Interviewer: The target is the SseB protein N-terminal domain-containing protein from Malonomonas rubra.

Target sequence: MATKLDEALALGAKDPKAQPLYYDLFLNSLFFIPVIEEKTAENDETKNDVNEDDGSLPLLVQANGNEYLMLFDTIKRLQDWADDSVKYAALPGHAVTEMSLPNLYWALNYGTEHQKMFEPKEIAWLKEIVRQTKDASEEQEKQEEPNQQDTE

Starting binder: MTVLEIARDMVRSKLEAAERGEVPYKPIGKPPPDASPEERERYARALQRLVIAAHREQLAEIERLLQ

Backbone model:
């Protein structure tokens, strides 16, 4: 069954003027990303470190000499691709964009009729836009309202 | 708290914000420099409606899985 993200993708394929709507929806949507456990002996000697995710790393898929980050907009799609026991993280599209290592591809909803491959150049473009958006927002908040957090 | 419960809370929070008109990321859908204020508002509403609908879909799935 098609999701709203699928509908936006299909619309952008037919009408280039609708492509911005797809990407803005992507950045605001939640994605489920398969992870693997990594056991490290890096213990808590530095204590209070942010190693809460060192037990979890994104599962990267190798294909045709490229590395792919797998993204799914529904848990069912992820489980259909992997299995019901797959471990995963949930991140909004803008966070995925910021955290993605350079030169990765993304495979969105792989194995469905709605899949989309993102190439590294497309991802770099998204990263730059997200970075610029954060910089502009921080600058405006300092000018207008120095002590506010306008959203939860 | 499980990942599903965290996702539910996150989606619910984003849905409520979108219903208030707060869609935090729309950096790509900049209107052309000569777009009217009405055209700018039309895009923002279209994105808002779509984000609301998408989050409702996701929330419904997550809530079914948590039953």
């Amino acid at each position: 069954m098609a999701t709203k993200l699928d509908e936006a993708l299909a619309l952008g394929a037919k009408d280039p003027k609708a492509q911005p709507l797809y990407y803005d929806l992507f950045l605001n949507s939640l994605f489920f990303i398969p992870v693997i456990e990594e056991k490290t002996a890096e213990n808590d000697e530095t204590k209070n470190d942010v190693n809460e995710d060192d037990g979890s790393l994104p599962l990267l898929v190798q294909a045709n000499g490229n590395e792919y980050l797998m993204l799914f907009d529904t848990i069912k799609r992820l489980q259909d691709w992997a299995d019901d026991s797959v471990k995963y993280a949930a991140l909004p599209g803008h966070a995925v964009t910021e955290m993605s290592l350079p030169n990765l591809y993304w495979a969105l909803n792989y194995g469905t009729e709605h899949q989309k491959m993102f190439e590294p150049k497309e991802i770099a473009w998204l990263k730059e836009i997200v970075r610029q958006t954060k910089d502009a927002s921080e600058e405006q908040e300092k000018q207008e309202e120095p002590n506010q957090q306008d959203t939860e | 708290m499980t990942v599903l419960e965290i996702a539910r809370d996150m989606v619910r929070s984003k849905l409520e914000a979108a219903e208030r008109g707060e869609v935090p990321y729309k950096p790509i859908g900049k209107p052309p420099p000569d777009a009217s204020p009405e055209e700018r508002e039309r895009y923002a509403r279209a994105l808002q409606r779509l984000v609301i609908a998408a989050h409702r879909e996701q929330l419904a799935e997550i809530e079914r899985l948590l039953q």

Designer: None of these binders has been made or tested, so every structure and binding effect is a prediction.

Interviewer: The binder's L4, in helix 1, rests against target I75. How would binding shift with L4->F?

Designer: It is predicted to weaken sharply. The ring keeps I75 and adds target Y88, while binder Y43 loses a backbone hydrogen bond to target L21. The contacts don't clearly explain so large a drop.

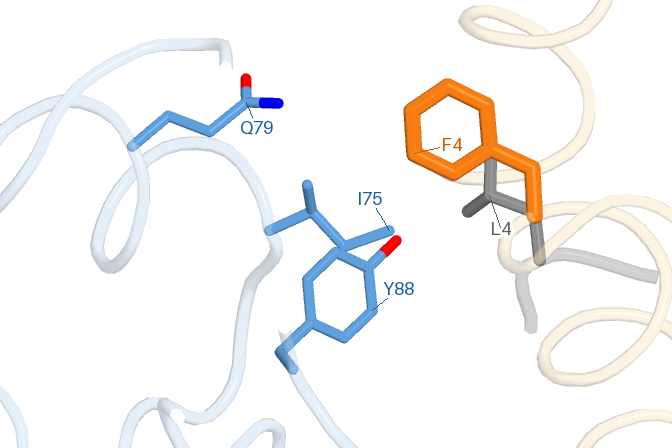
L4->F near target I75, Q79 and Y88, with the old side chain gray, the new one orange and target residues blue. Here and below, any dashes link polar atoms that lie close in one sampled model; the discussion ignores those that don't recur across predictions.

Interviewer: Y25, in a binder loop, meets target H94 and T133, and its backbone bonds to target N28. True or false: Y25->F weakens binding.

Designer: True, predicted binding falls steeply. Phenylalanine keeps those contacts and adds target V130, so lost packing isn't the explanation. The site may prefer a ring with a polar group.

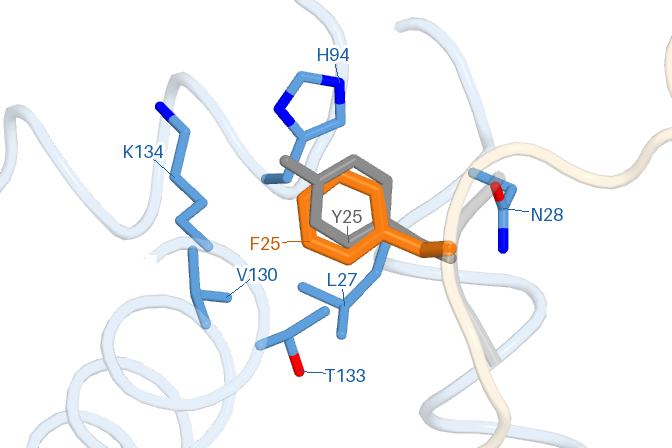
Y25->F near target N28, H94, V130 and T133.

Interviewer: K14, in helix 1, only grazes target H94. Which direction does binding move with K14->M?

Designer: Upward in the model, and this becomes the incumbent. Methionine settles against target L30, probably extending the hydrophobic patch that binder M10 and V11 form there. Binder V3 and A7 also gain contacts with target A89 and F32, respectively.

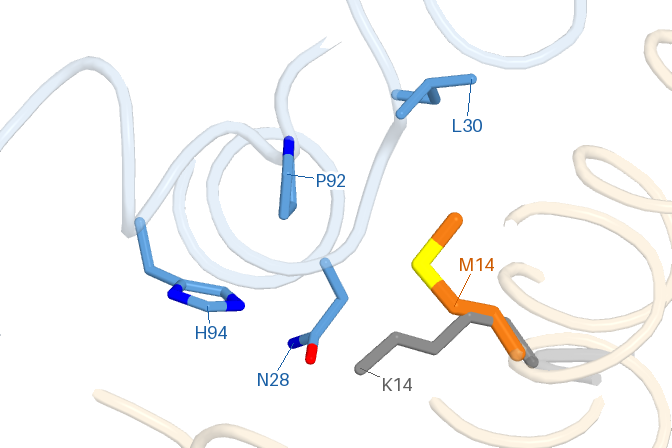
K14->M near target L30, P92 and H94.

Interviewer: Would you expect P24->Q, I28->K and A53->D together to help? P24 brushes target N28, I28 nestles among target Y23, W125 and I129, and A53 meets target K4.

Designer: No, they should greatly hinder engagement. Q24 hydrogen-bonds to target H94 and D53 stays by K4, but K28 leaves the hydrophobic cluster and bonds to target Q140. Burying a charge there would be costly, though no mutation is isolated.

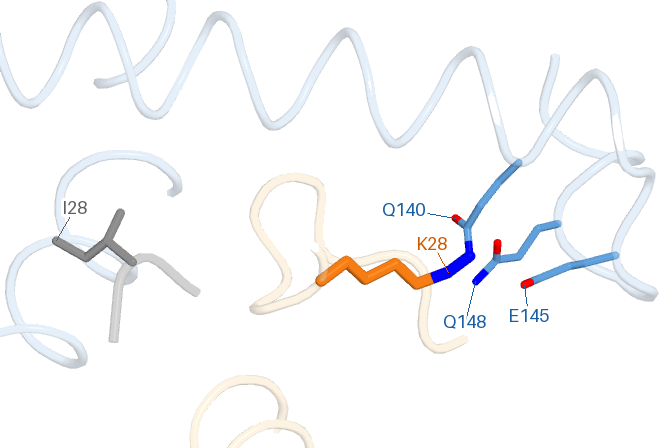
I28->K near target Q140, E145 and Q148, with the old binder laid onto the new pose.

Interviewer: How would binding shift with Y25->R, Y43->F and L47->M? Y25 lies against target H94, V130 and T133. In helix 3, Y43 hydrogen-bonds to target D24 and the P20 and L21 backbone, while L47 touches L21 and D24.

Designer: It would likely weaken a great deal. R25 forms a salt bridge with target E98 but gives up V130 and T133. M47 keeps leucine's partners, whereas F43, lacking the hydroxyl, holds no lasting contact. Either tyrosine's loss could be responsible.

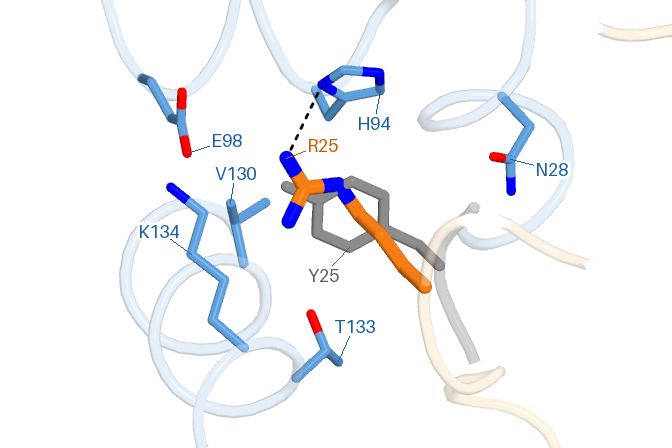
Y25->R near target H94, E98, V130 and T133.

Interviewer: True or false: M14->Q, P24->H and L47->H weaken binding. The originals touch target L30, N28 (lightly), and L21 and D24, respectively.

Designer: True, the prediction is far worse, and the binder cannot be placed reliably. Making two hydrophobic contacts polar may be the cause, but there are no trustworthy new contacts to check.

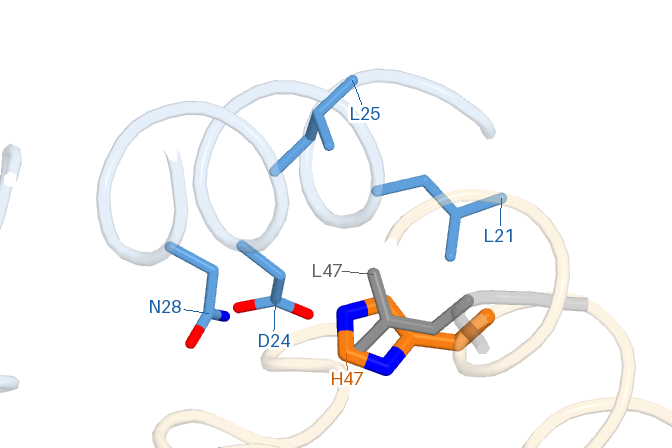
L47->H near target L21, D24, L25 and N28.

Interviewer: Which direction does binding move with P24->A, I28->V and A53->N? Again, these sit by target N28, the W125 cluster and K4.

Designer: Far downward, as modelled. A24 and N53 keep the old contacts, but V28 retains only target I129, losing Y23, W125 and the backbone bond to D24. Valine may be too short to fill the site, although the other mutations could contribute.

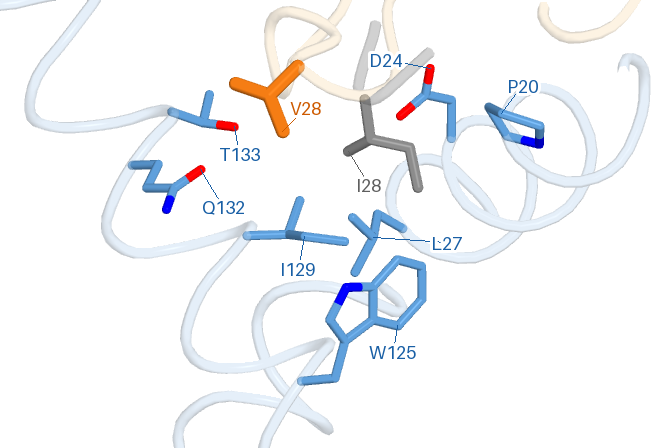
I28->V near target D24, W125 and I129.

Interviewer: Would you expect V11->A, P24->D and Y43->E to help? V11 leans on target L30, P24 skims N28, and Y43 bonds around D24.

Designer: No, they should hinder it badly. A11 hardly reaches L30, binder D24 grazes target T133, and E43 makes no stable contact. Helix 1 also loses target I75, A89 and F32. Repulsion between E43 and target D24 is one plausible contributor.

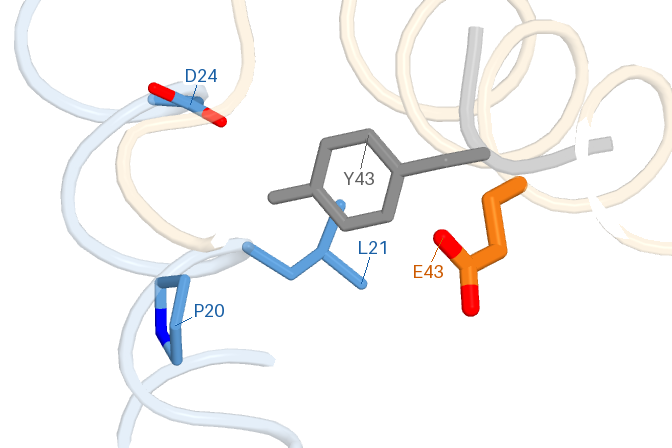
Y43->E near target P20, L21 and D24.

Interviewer: S13, in helix 1, has no lasting target contact. How would binding shift with S13->A?

Designer: It would probably not shift. Alanine is equally uninvolved, and although binder Q58 picks up target F32, the incumbent stays.

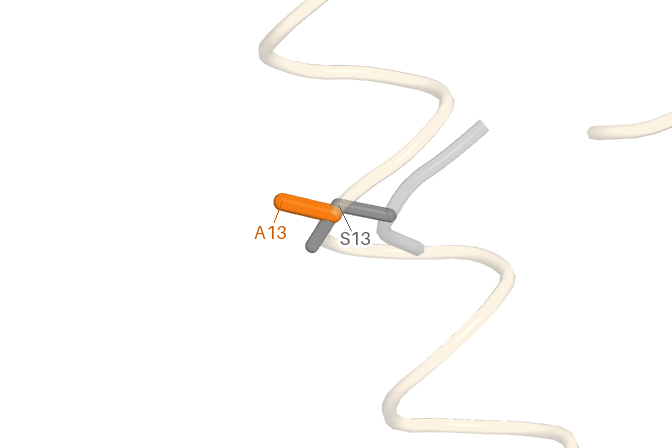
S13->A, with no target residue close enough to draw.

Interviewer: V51, in helix 3, lightly touches target L25 and N28. True or false: V51->Y weakens binding.

Designer: True, it is predicted to bind more weakly. Tyrosine presses against target D24 and L25, but binder Y43 loses both backbone bonds and M14 slips from target L30 to S29. The bulky ring may nudge the binder out of place.

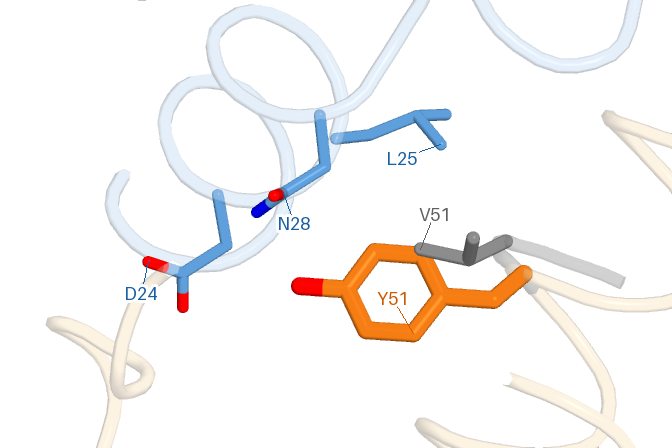
V51->Y near target D24, L25 and N28.

Interviewer: Which direction does binding move with A53->Q, E61->D and L65->M? These helix 3 residues meet target K4, T74 and I75, respectively.

Designer: Downward in the prediction. Q53 and M65 keep their partners, but the shorter D61 loses touch, and binder E57 loses target T3 and its bond to the K4 backbone. The blame can't be assigned to one mutation.

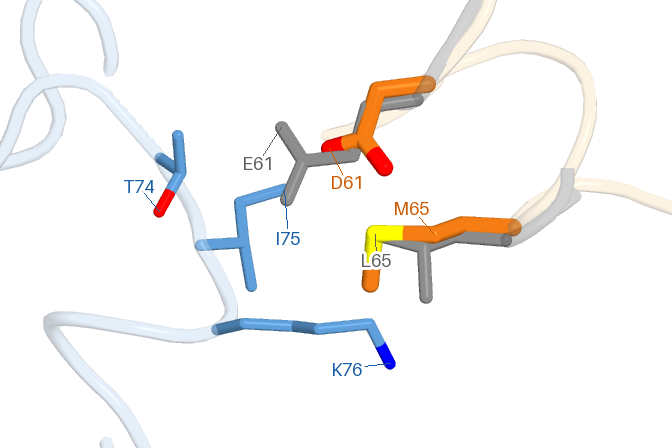
L65->M and E61->D near target T74, I75 and K76.

Interviewer: K30, in helix 2, makes no steady contact. Would you expect K30->R to help?

Designer: No, modelled engagement seems unaffected. Arginine keeps the charge and likewise finds no partner.

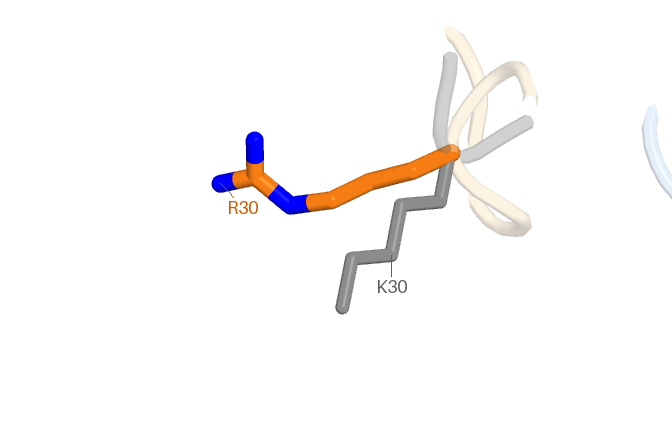
K30->R, with no target residue close enough to draw.

Interviewer: How would binding shift with E16->A, P27->E and P31->N? E16 and P31 have no lasting contact, and P27, in helix 2, now only grazes target D24.

Designer: It would probably strengthen greatly, and all three join the incumbent. A16 and N31 stay clear of the target, while E27 merely brushes target D24 and T133. Binder Y25 gains target L27 and V51 gains N28, but Y43 and H55 each lose a hydrogen bond. The contacts explain little. Replacing two prolines might let the backbone settle better, but no single mutation can take credit.

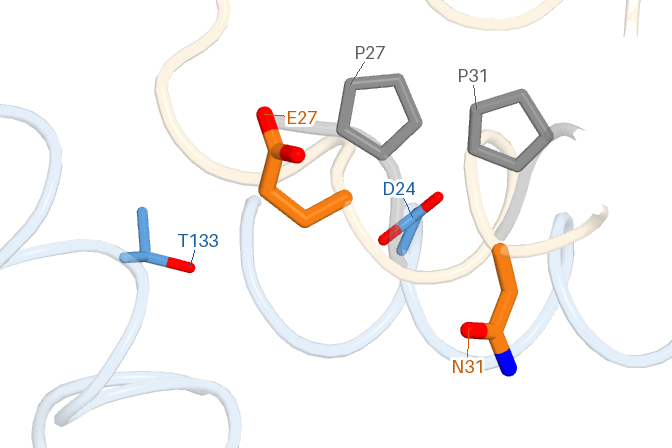
P27->E and P31->N near target D24 and T133.

Interviewer: A54, in helix 3, touches target K4. True or false: A54->E weakens binding.

Designer: False; predicted binding barely shifts. Glutamate keeps K4 and hydrogen-bonds to target S29, but binder E57 loses target T3 and its K4 backbone bond. Gains and losses may cancel.

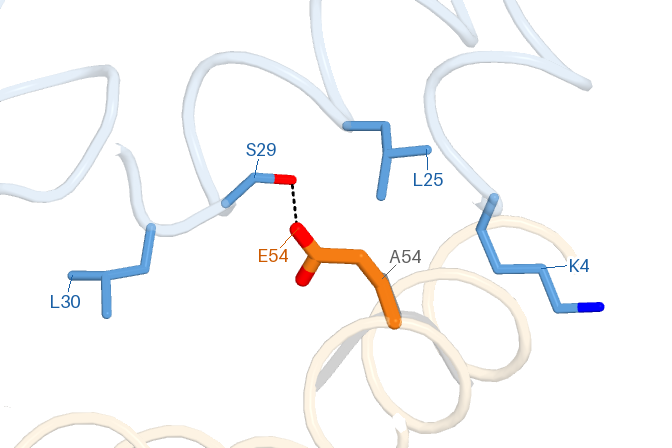
A54->E near target K4 and S29.

Interviewer: Which direction does binding move with M14->Q, E27->R and E61->D? M14 covers target L30, E27 skims D24 and T133, and E61 meets T74 and bonds to the I75 and K76 backbone.

Designer: Nowhere; the prediction stays flat. Q14 gives up L30 and D61 loses its hydrogen bonds, while R27 lies along target I129 and Q132. That packing may compensate, or the lost contacts may matter little here.

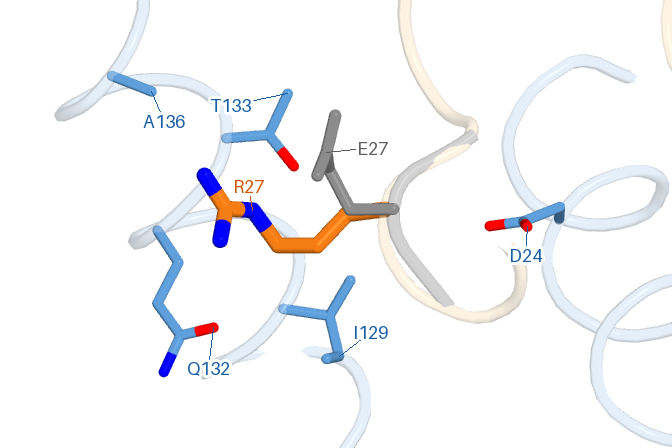
E27->R near target I129, Q132 and T133.

Interviewer: A7, in helix 1, just reaches target L30, F32 and A90. Would you expect A7->Y to help?

Designer: No, computed engagement is about the same. Tyrosine covers the target strand from Y88 to A90 and bonds to its backbone, but binder V3 loses that strand and M10 loses target P92. It appears to trade one set of contacts for another.

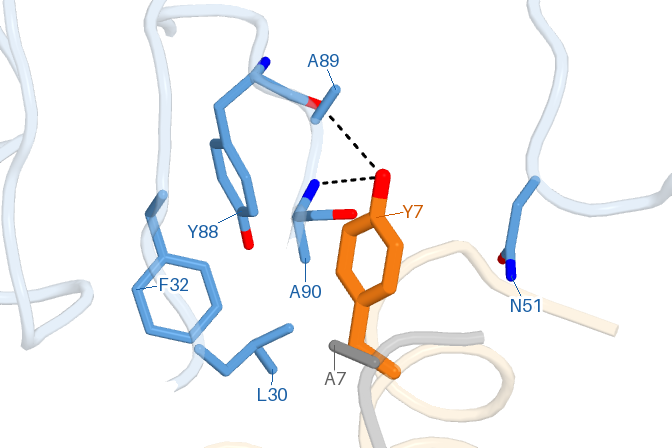
A7->Y near target Y88, A89 and A90.

Interviewer: Y25 now touches target L27, H94, V130 and T133, with its backbone bonded to N28. How would binding shift with Y25->H?

Designer: It would probably hold steady. Histidine keeps everything except V130. That fits a preference for a polar ring, though phenylalanine was judged on an earlier incumbent.

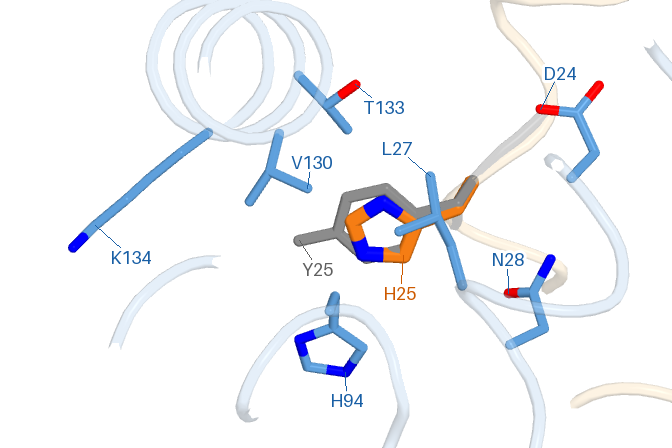
Y25->H near target L27, N28, H94 and T133.

Interviewer: True or false: V3->I, M10->L and E61->D weaken binding. V3 meets target Y88 and A89, M10 meets L30 and P92, and E61 holds T74 through K76.

Designer: False; the prediction hardly moves. I3 keeps Y88 and L10 keeps both partners, as suits similar hydrophobic side chains. D61 again loses its hydrogen bonds, suggesting this incumbent can spare them.

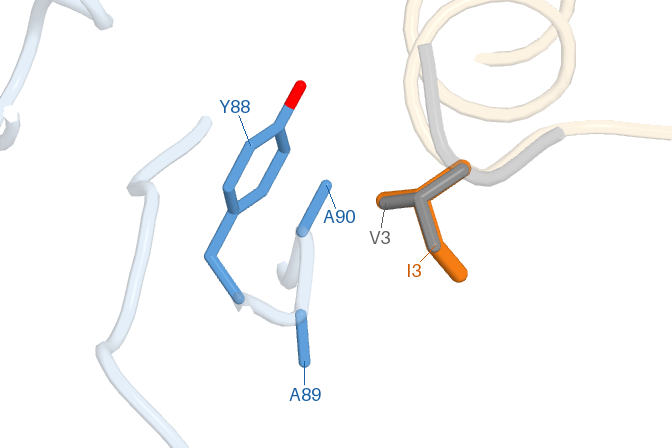
V3->I near target Y88, A89 and A90.

Interviewer: Which direction does binding move with K26->E, A54->P and E61->R? K26 grazes target D24, A54 touches K4, and E61 bonds to the I75 and K76 backbone.

Designer: Steeply downward in the model, with no dependable placement of the binder. Proline could disrupt helix 3, and the charge reversals put like charges near target D24 and K76. Any of these might be responsible.

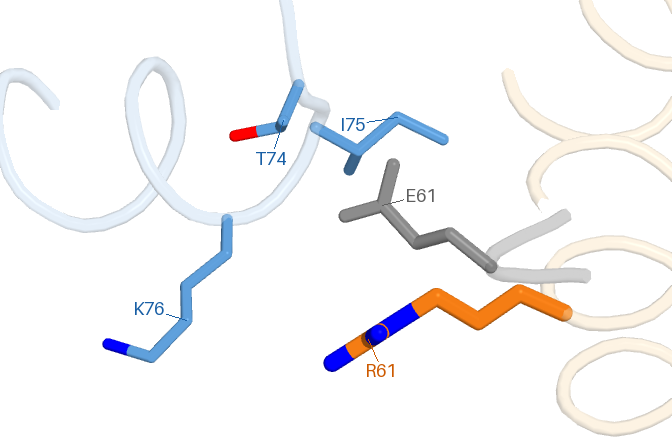
E61->R near target T74, I75 and K76.

Interviewer: Which design comes out best overall?

Designer: The one carrying K14->M, E16->A, P27->E and P31->N. It is predicted to bind far better than the start, with a confidently modelled interface.

Final binder: MTVLEIARDMVRSMLAAAERGEVPYKEIGKNPPDASPEERERYARALQRLVIAAHREQLAEIERLLQ

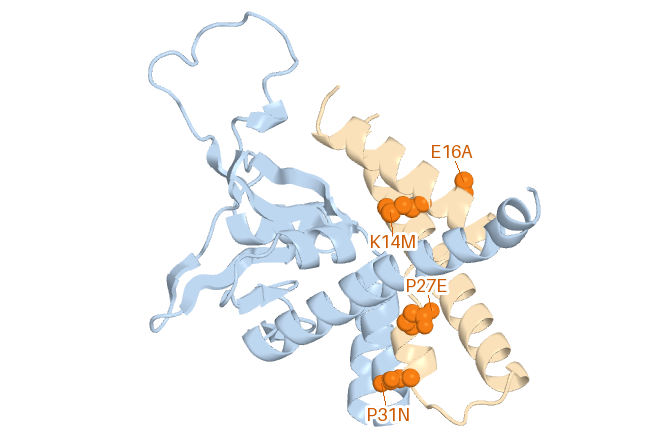
The final complex, with the target pale blue, the binder pale orange and side chains that differ from the start as orange spheres.

Interviewer: What does this target want from a binder?

Designer: The predictions favor hydrophobic side chains at binder positions 10, 11 and 14 around target L30, and leucine at 4 against target I75. They favor a polar ring at 25, tyrosine or histidine, by target H94 and T133. I28 fills the cluster around target W125 and I129, Y43 bonds to target D24 and P20, and L47 and L50 cover target L21, though the evidence for keeping 11, 28, 43 and 47 comes from combined mutations, and 50 is never varied. Binder E57, Q58 and E61 bond to the target's backbone, but aspartate can be tolerated at 61.

They disfavor phenylalanine at 4 or 25 and tyrosine at 51. Less certainly, avoid shrinking or charging 28, replacing Y43, or putting proline in helix 3. Extra contacts alone bring no reliable predicted gain, especially when they displace a neighbor's.